Mutating a minibinder against the ribonuclease P protein component

The starting design was a 76-residue minibinder that laid two helices and its C-terminal tail against the protein component of ribonuclease P. Nothing was tested at the bench, so all structures and all changes in binding are computed predictions.

Target sequence: MRYRPLRHNSEFGRVYARGKAYVDHALVLYVLKTRAKQTRVGLTATKKVGCAVQRNRARRVMKAAIDEHLDYNIGGYNLIFVARAATPRLKSWQVSRAVARLFRAAGLPDKALRPDAPPPASRPPRRPSGPAPEDAAP

Starting design: MNEALYRFLRRRGYSEEEARKLSNPESAEDERELRRLFRQMREARGDPYAEEIVEEKIYHYLMFLRERSDGDFEIF

Structure prediction before any mutation:
């Protein structure tokens, strides 16, 4: 991983308060654009997710998905990925799809979409599942 | 303690303990960020989608404050 970790608690607070949140069933992504040259990343799982084992699994499946999609050359962001209650029960490919959706919504470069990206080994067939426009506010 | 913020939190359904913690920030930085969050909530009023987003932000900030003191926060 070439991006730098978020290391200080105040960095997390600033991202939550000042960053833009993108919400998916599988996880939440906070994005704060910065003037730093390097992107910093945090992963969190609150007690709302479950016990320590479940929180650890949630972080592991998110980390794998982030490593698949986050280009290490991206710079100038502080990112926080927050697990939700569903995260530890989802399969890695489901979390990977959620990260892809969140990157698209946030306008982040997705290295899995580059022409030289390795083909996925055993994932379900892709379909053009751009979300149906059911996100109209009720 | 910021009384206006406390009353706002109680009206939004936060418990007395939660409202006291959020309205008595431990640092000037926390106070600034909480005021920013509640400004965002007021600006989101009347837009259910925007309100949901800001409520998630406030919830995560509250959990960040609690976990910071408990040391249960993981960083990669």
């Amino acid at each position: 991983m070439r991006y730098r970790p978020l290391r200080h608690n105040s960095e997390f607070g600033r991202v939550y308060a000042r960053g833009k949140a993108y919400v998916d069933h599988a996880l939440v992504l906070y994005v704060l654009k910065t003037r730093a040259k390097q992107t910093r990343v945090g992963l969190t799982a609150t007690k709302k997710v479950g016990c320590a084992v479940q929180r650890n699994r949630a972080r592991r499946v998110m980390k794998a998905a982030i490593d698949e999609h986050l280009d290490y050359n991206i710079g100038g962001y502080n990112l926080i990925f927050v697990a939700r209650a569903a995260t530890p029960r989802l399969k890695s490919w489901q979390v990977s799809r959620a990260v892809a959706r969140l990157f698209r919504a946030a306008g982040l470069p997705d290295k899995a979409l580059r022409p030289d990206a390795p083909p996925p080994a055993s994932r379900p067939p892709r379909r053009p599942s751009g979300p149906a426009p059911e996100d109209a506010a009720p | 303690m910021n009384e206006a913020l406390y009353r706002f939190l109680r009206r939004r359904g936060y418990s007395e303990e939660e409202a006291r913690k959020l309205s008595n920030p431990e640092s000037a930085e926390d106070e600034r960020e909480l005021r920013r969050l509640f400004r965002q909530m007021r600006e989101a009023r009347g837009d259910p989608y925007a309100e949901e987003i800001v409520e998630e932000k406030i919830y995560h900030y509250l959990m960040f404050l609690r976990e910071r003191s408990d040391g249960d926060f993981e960083i990669f």

Binder helix 3 ran beside the target helix bearing Arg14, Ala17 and Arg18. Binder helix 4 set His60 against target Tyr16 and the neighbouring strands, and Tyr61 and Phe64 over target Gly13. The binder's tail, Phe73 to Phe76, reached the target's N-terminal loop, Phe12, Leu43 and Arg59. This was the initial working design.

The first mutant was E33K, in helix 3, where the glutamate had rested on target Ala17 and formed a salt bridge with Arg18. The result was a predicted loss. No reliable bound pose emerged, plausibly because a positive charge now faced the arginine.

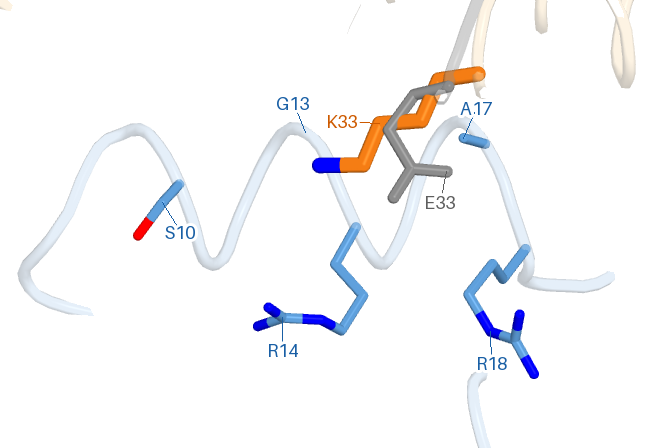
E33K beside target Arg14, Ala17 and Arg18, with the old side chain gray, the new one orange and target residues blue. Here and below, any dashes link polar atoms that lie close in one sampled model; the text follows the consensus of the predictions, so the two can differ.

H60W and F76L came together. In helix 4, His60 had touched target Tyr16, Val28 and Val82 and hydrogen-bonded to Tyr30, while the tail's Phe76 lay on target Leu43. The pair gave a predicted loss, and the binder could not be placed with confidence. Tryptophan may have crowded its site, or leucine underfilled the other.

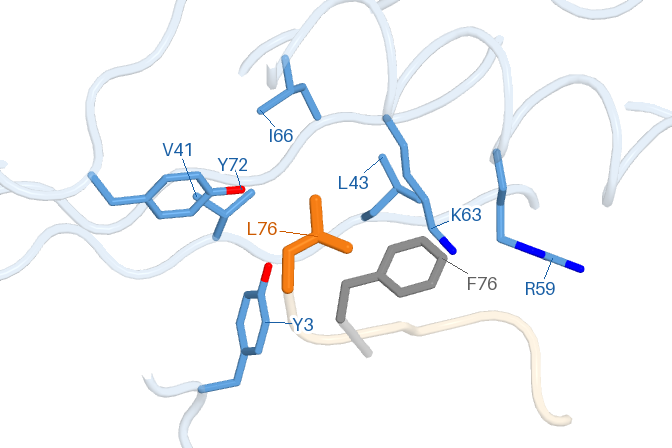
F76L with target Val41, Leu43, Arg59 and Ile66.

The next mutant carried K57D and F64Y, both in helix 4. Lys57 had hydrogen-bonded to the target backbone at Ala17 and Gly19 and leaned on Tyr30; Phe64 had nestled among target Asn9, Phe12, Gly13 and Tyr16. A loss was predicted, with no dependable pose. Aspartate cannot donate hydrogen bonds to backbone carbonyls, and tyrosine's hydroxyl may have lacked room, so either could have been responsible.

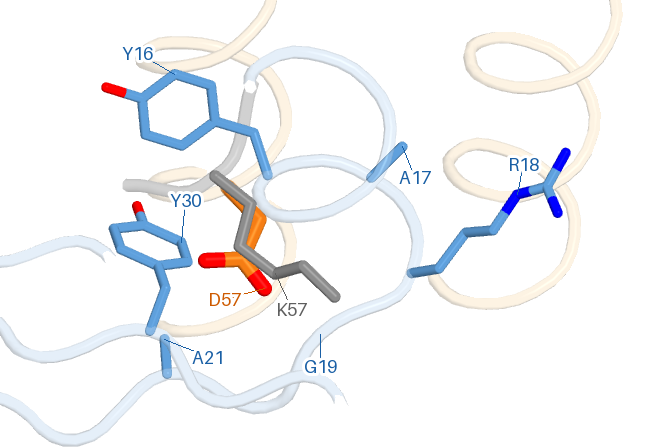
K57D, laid onto the earlier design's pose, near target Ala17, Gly19 and Tyr30.

I53Y was combined with F64L. Ile53, in helix 4, had only grazed target Ala21 and Val23, whereas Phe64 covered the target helix around Gly13. This too was a predicted loss, and the binding mode was left uncertain. Removing the flat ring may have cost packing, though added bulk at position 53 could also have interfered.

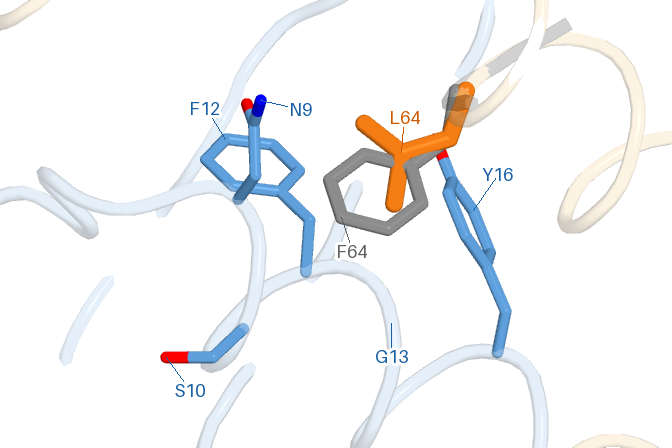
F64L among target Asn9, Phe12, Gly13 and Tyr16.

D72E lengthened a binder loop residue that had just brushed target Arg55. Predicted binding was essentially unchanged, and the mutation was not kept. Glu72 found no lasting partner and binder Glu33 stopped packing against target Arg18. Position 72 seemed to contribute little.

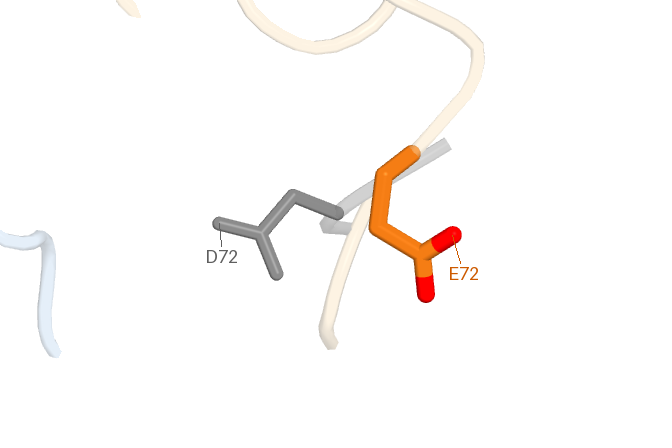
D72E, with the old binder laid onto the new pose and no target residue near enough to draw.

E29L replaced the helix 3 glutamate that paired with target Arg14. The prediction showed neither gain nor loss, so Glu29 stayed. Leucine made no consistent contact, suggesting that the salt bridge was worth little, as is common for exposed ion pairs.

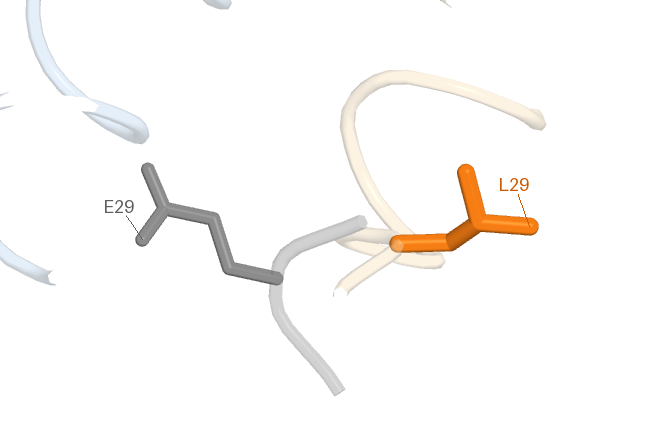
E29L, with the old binder overlaid on the new pose and no target residue in range.

Further along helix 3, L37T altered a leucine that sat on target Ala17. A predicted loss followed, without a trustworthy pose. Threonine is shorter, more polar and less suited to helices, so it probably covered the alanine poorly or unsettled the binder's fold.

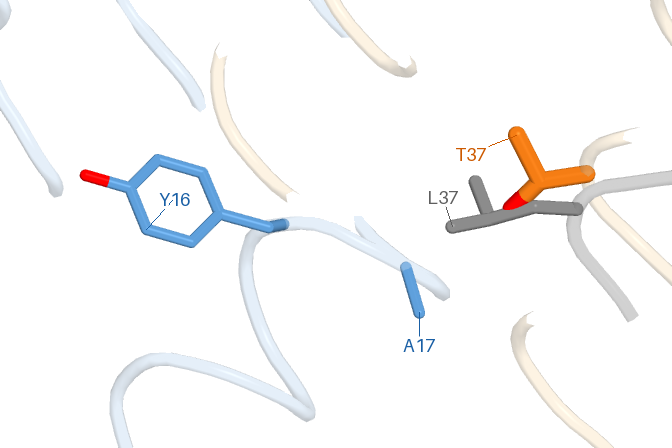
L37T next to target Tyr16 and Ala17.

H60D changed the histidine lying against target Tyr16, Val28, Tyr30 and Val82. It came out about level in predicted binding and was not adopted. Asp60 kept both tyrosine contacts and the hydrogen bond to target Tyr30. Binder Glu56 picked up target Val28, and binder Phe76 reached target Val41 and Ile66. A small hydrogen-bonding side chain apparently sufficed, perhaps helped by that new packing.

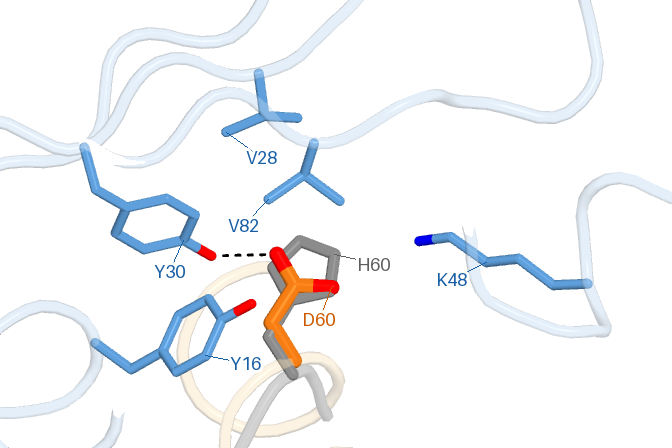
H60D with target Tyr16, Val28, Tyr30 and Val82.

E52S replaced a helix 4 glutamate that had no stable contact with the target. It brought a large predicted gain and became the working design. Serine made no stable contact either, and binder Glu56 lost its salt bridge to target Arg84. The contacts did not explain the gain.

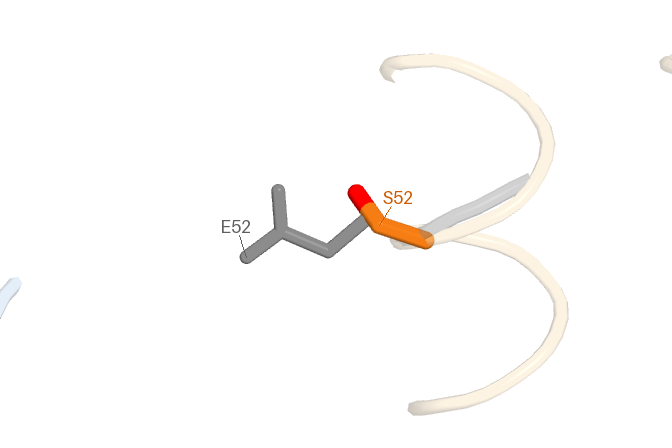
E52S, with no target residue close enough to show.

On that background, R68K changed a helix 4 arginine that rested on target Asn9. The outcome was a predicted gain, and the mutation was carried forward. Lys68 scarcely reached the asparagine, but binder Ile75 gained target His8, and the backbone of binder Phe76 hydrogen-bonded to target Tyr3. Binder His60 left target Val28, and binder Glu74 lost its salt bridge to target Arg59. The slimmer lysine may have let the tail settle more favorably.

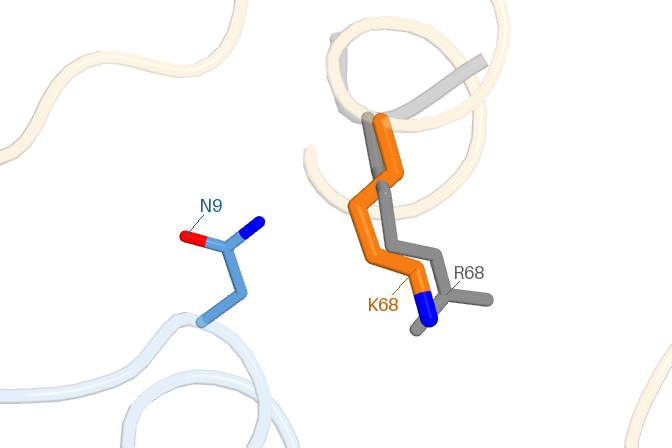
R68K beside target Asn9.

Y59E and I75V were made together. Tyr59, in helix 4, had lain against target Lys48, and the tail's Ile75 against target Leu6, Arg7, His8 and Phe12. The mutant showed a predicted loss. Glu59 formed a salt bridge with that lysine and binder Glu56 regained one with target Arg84, but Val75 touched only target Pro5, and binder Phe76 let go of target Tyr3 and Arg59. The new ion pairs seemingly could not repay the looser tail or the missing tyrosine ring.

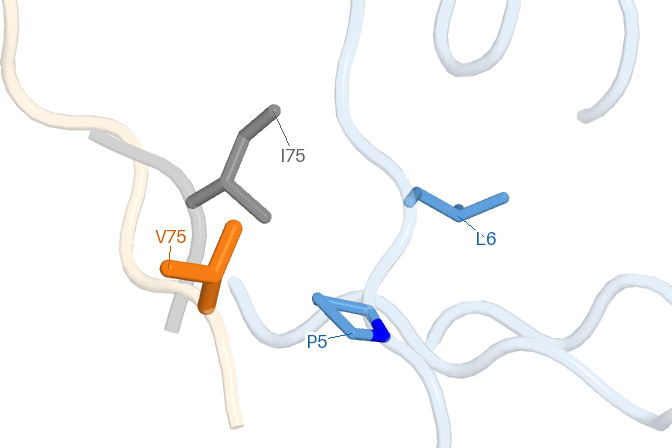
I75V near target Pro5 and Leu6, with the old binder laid onto the new pose.

I75V was then paired with E33L, changing both that tail isoleucine and the glutamate bridged to target Arg18. The predicted loss was large. The pose shifted, with Leu33 spread over target Gly13, Arg14, Ala17 and Arg18, and Val75 holding only target Phe12. Binder Tyr61 gained target Tyr16, but it and binder Arg36 left target Ala17, and the tail's hydrogen bond to target Tyr3 disappeared. Leucine may have drawn helix 3 out of place while valine weakened the tail, although neither was tested alone.

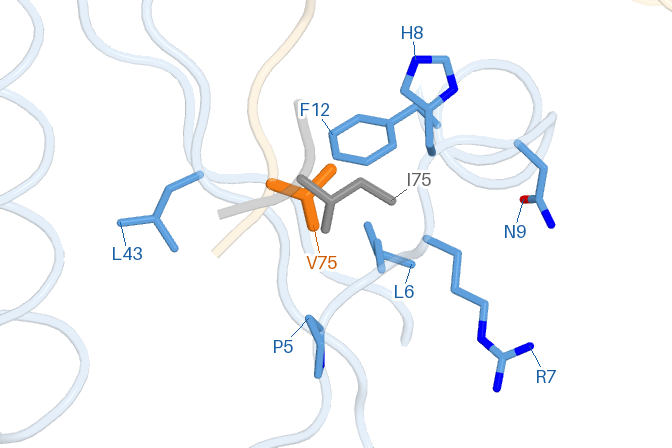
I75V with target Leu6, Arg7, His8 and Phe12.

F73L altered the tail phenylalanine that touched target Asn9 and Phe12. It produced a predicted loss. Leu73 retained only the asparagine, and binder Ile75 also came off target Phe12, so the aromatic ring probably helped hold this hydrophobic cluster together.

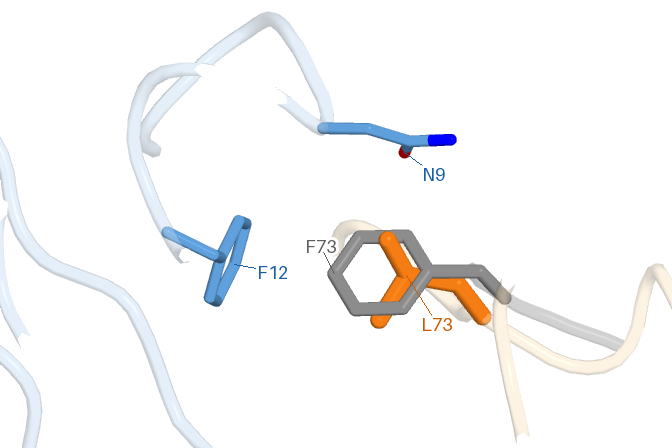
F73L alongside target Asn9 and Phe12.

Also in the tail, I75G and F76L changed the isoleucine on the target's N-terminal loop and the phenylalanine at target Tyr3 and Arg59. Together they gave a predicted loss. Neither new residue held a persistent contact, though binder His60 recovered target Val28. Lost nonpolar surface and glycine's flexibility likely freed the end of the chain.

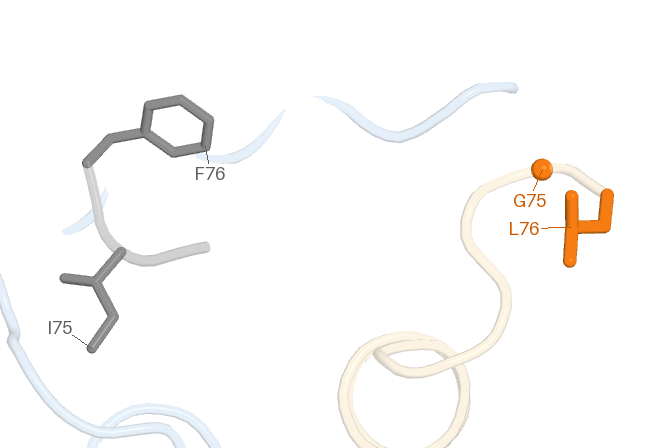
I75G and F76L, with the old binder superposed on the new pose and no target residue within drawing distance.

Y61V replaced the helix 4 tyrosine lying across target Gly13 and Ala17. A large loss was predicted, and no convincing complex formed. Those small target residues leave a flat patch that suits a ring; valine probably could not span it and may also have weakened the helix.

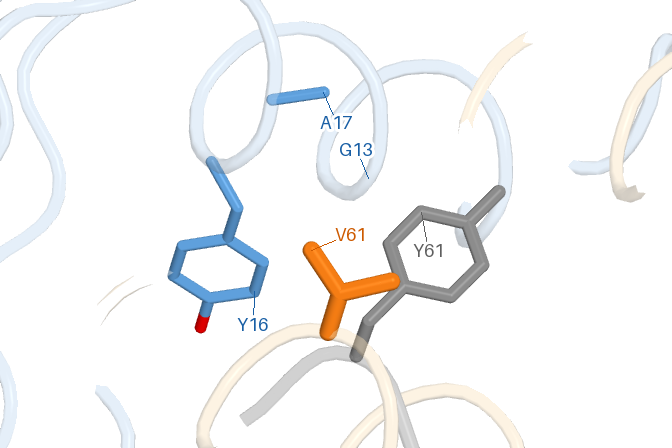
Y61V facing target Gly13, Tyr16 and Ala17.

E33N was combined with E56L. Glu33 had contacted target Ala17 and Arg18, while Glu56, in helix 4, only skimmed target Val28, Tyr30 and Arg84. This was a predicted gain, and both mutations joined the working design. Asn33 kept only the alanine contact, and Leu56 settled on target Val28. Binder Tyr61 traded target Ala17 for Tyr16, and binder Ile53 left target Val23. Leucine plausibly suited the nonpolar strand surface better than glutamate, but the credit could not be divided between the two mutations.

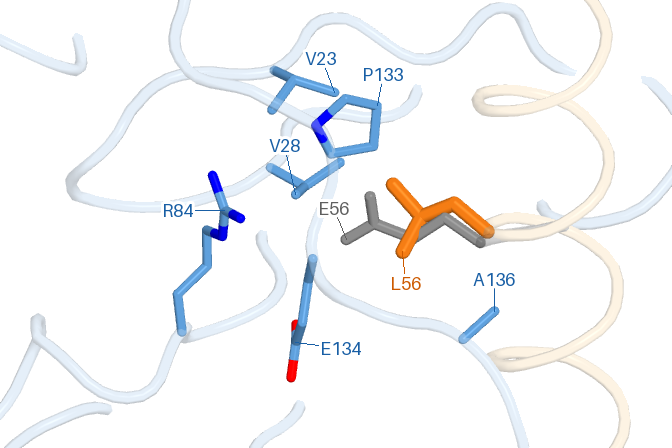
E56L near target Val23, Val28, Arg84 and Pro133.

That mutant was the best design overall. It carried E33N, E52S, E56L and R68K, with a confidently modelled interface and a large predicted gain over the start.

Final design: MNEALYRFLRRRGYSEEEARKLSNPESAEDERNLRRLFRQMREARGDPYAESIVELKIYHYLMFLREKSDGDFEIF

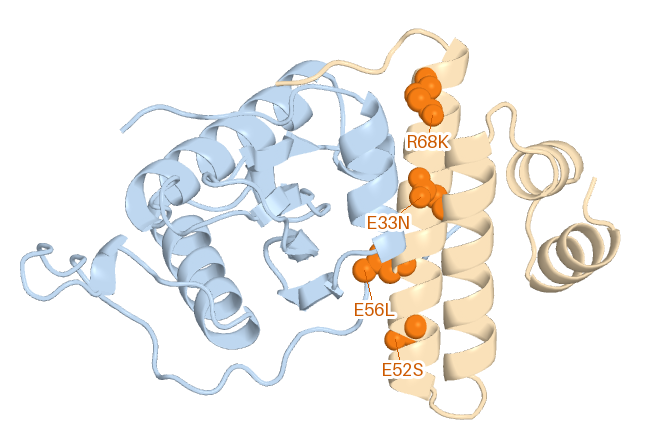
The whole final complex, with the target pale blue, the binder pale orange and side chains that differ from the start as orange spheres.

Against this target, the predictions favored aromatic rings on the target helix from Asn9 to Ala17. Binder Tyr61 and Phe73 had the clearest support, while Phe64 was changed only alongside other residues. They also favored leucine at binder position 37 and a modestly sized hydrogen-bonding side chain at 60, facing target Tyr30. Paired mutations suggested keeping binder Lys57 as a donor to the target backbone, and bulky Ile75 and Phe76 in the tail.

Salt bridges appeared less important. The favored binder had serine at 52 and lysine at 68, for reasons that remained uncertain, and asparagine at 33 together with leucine at 56. The predictions argued against a positive charge facing target Arg18, against shrinking the rings on the target helix, and against trimming the hydrophobic tail.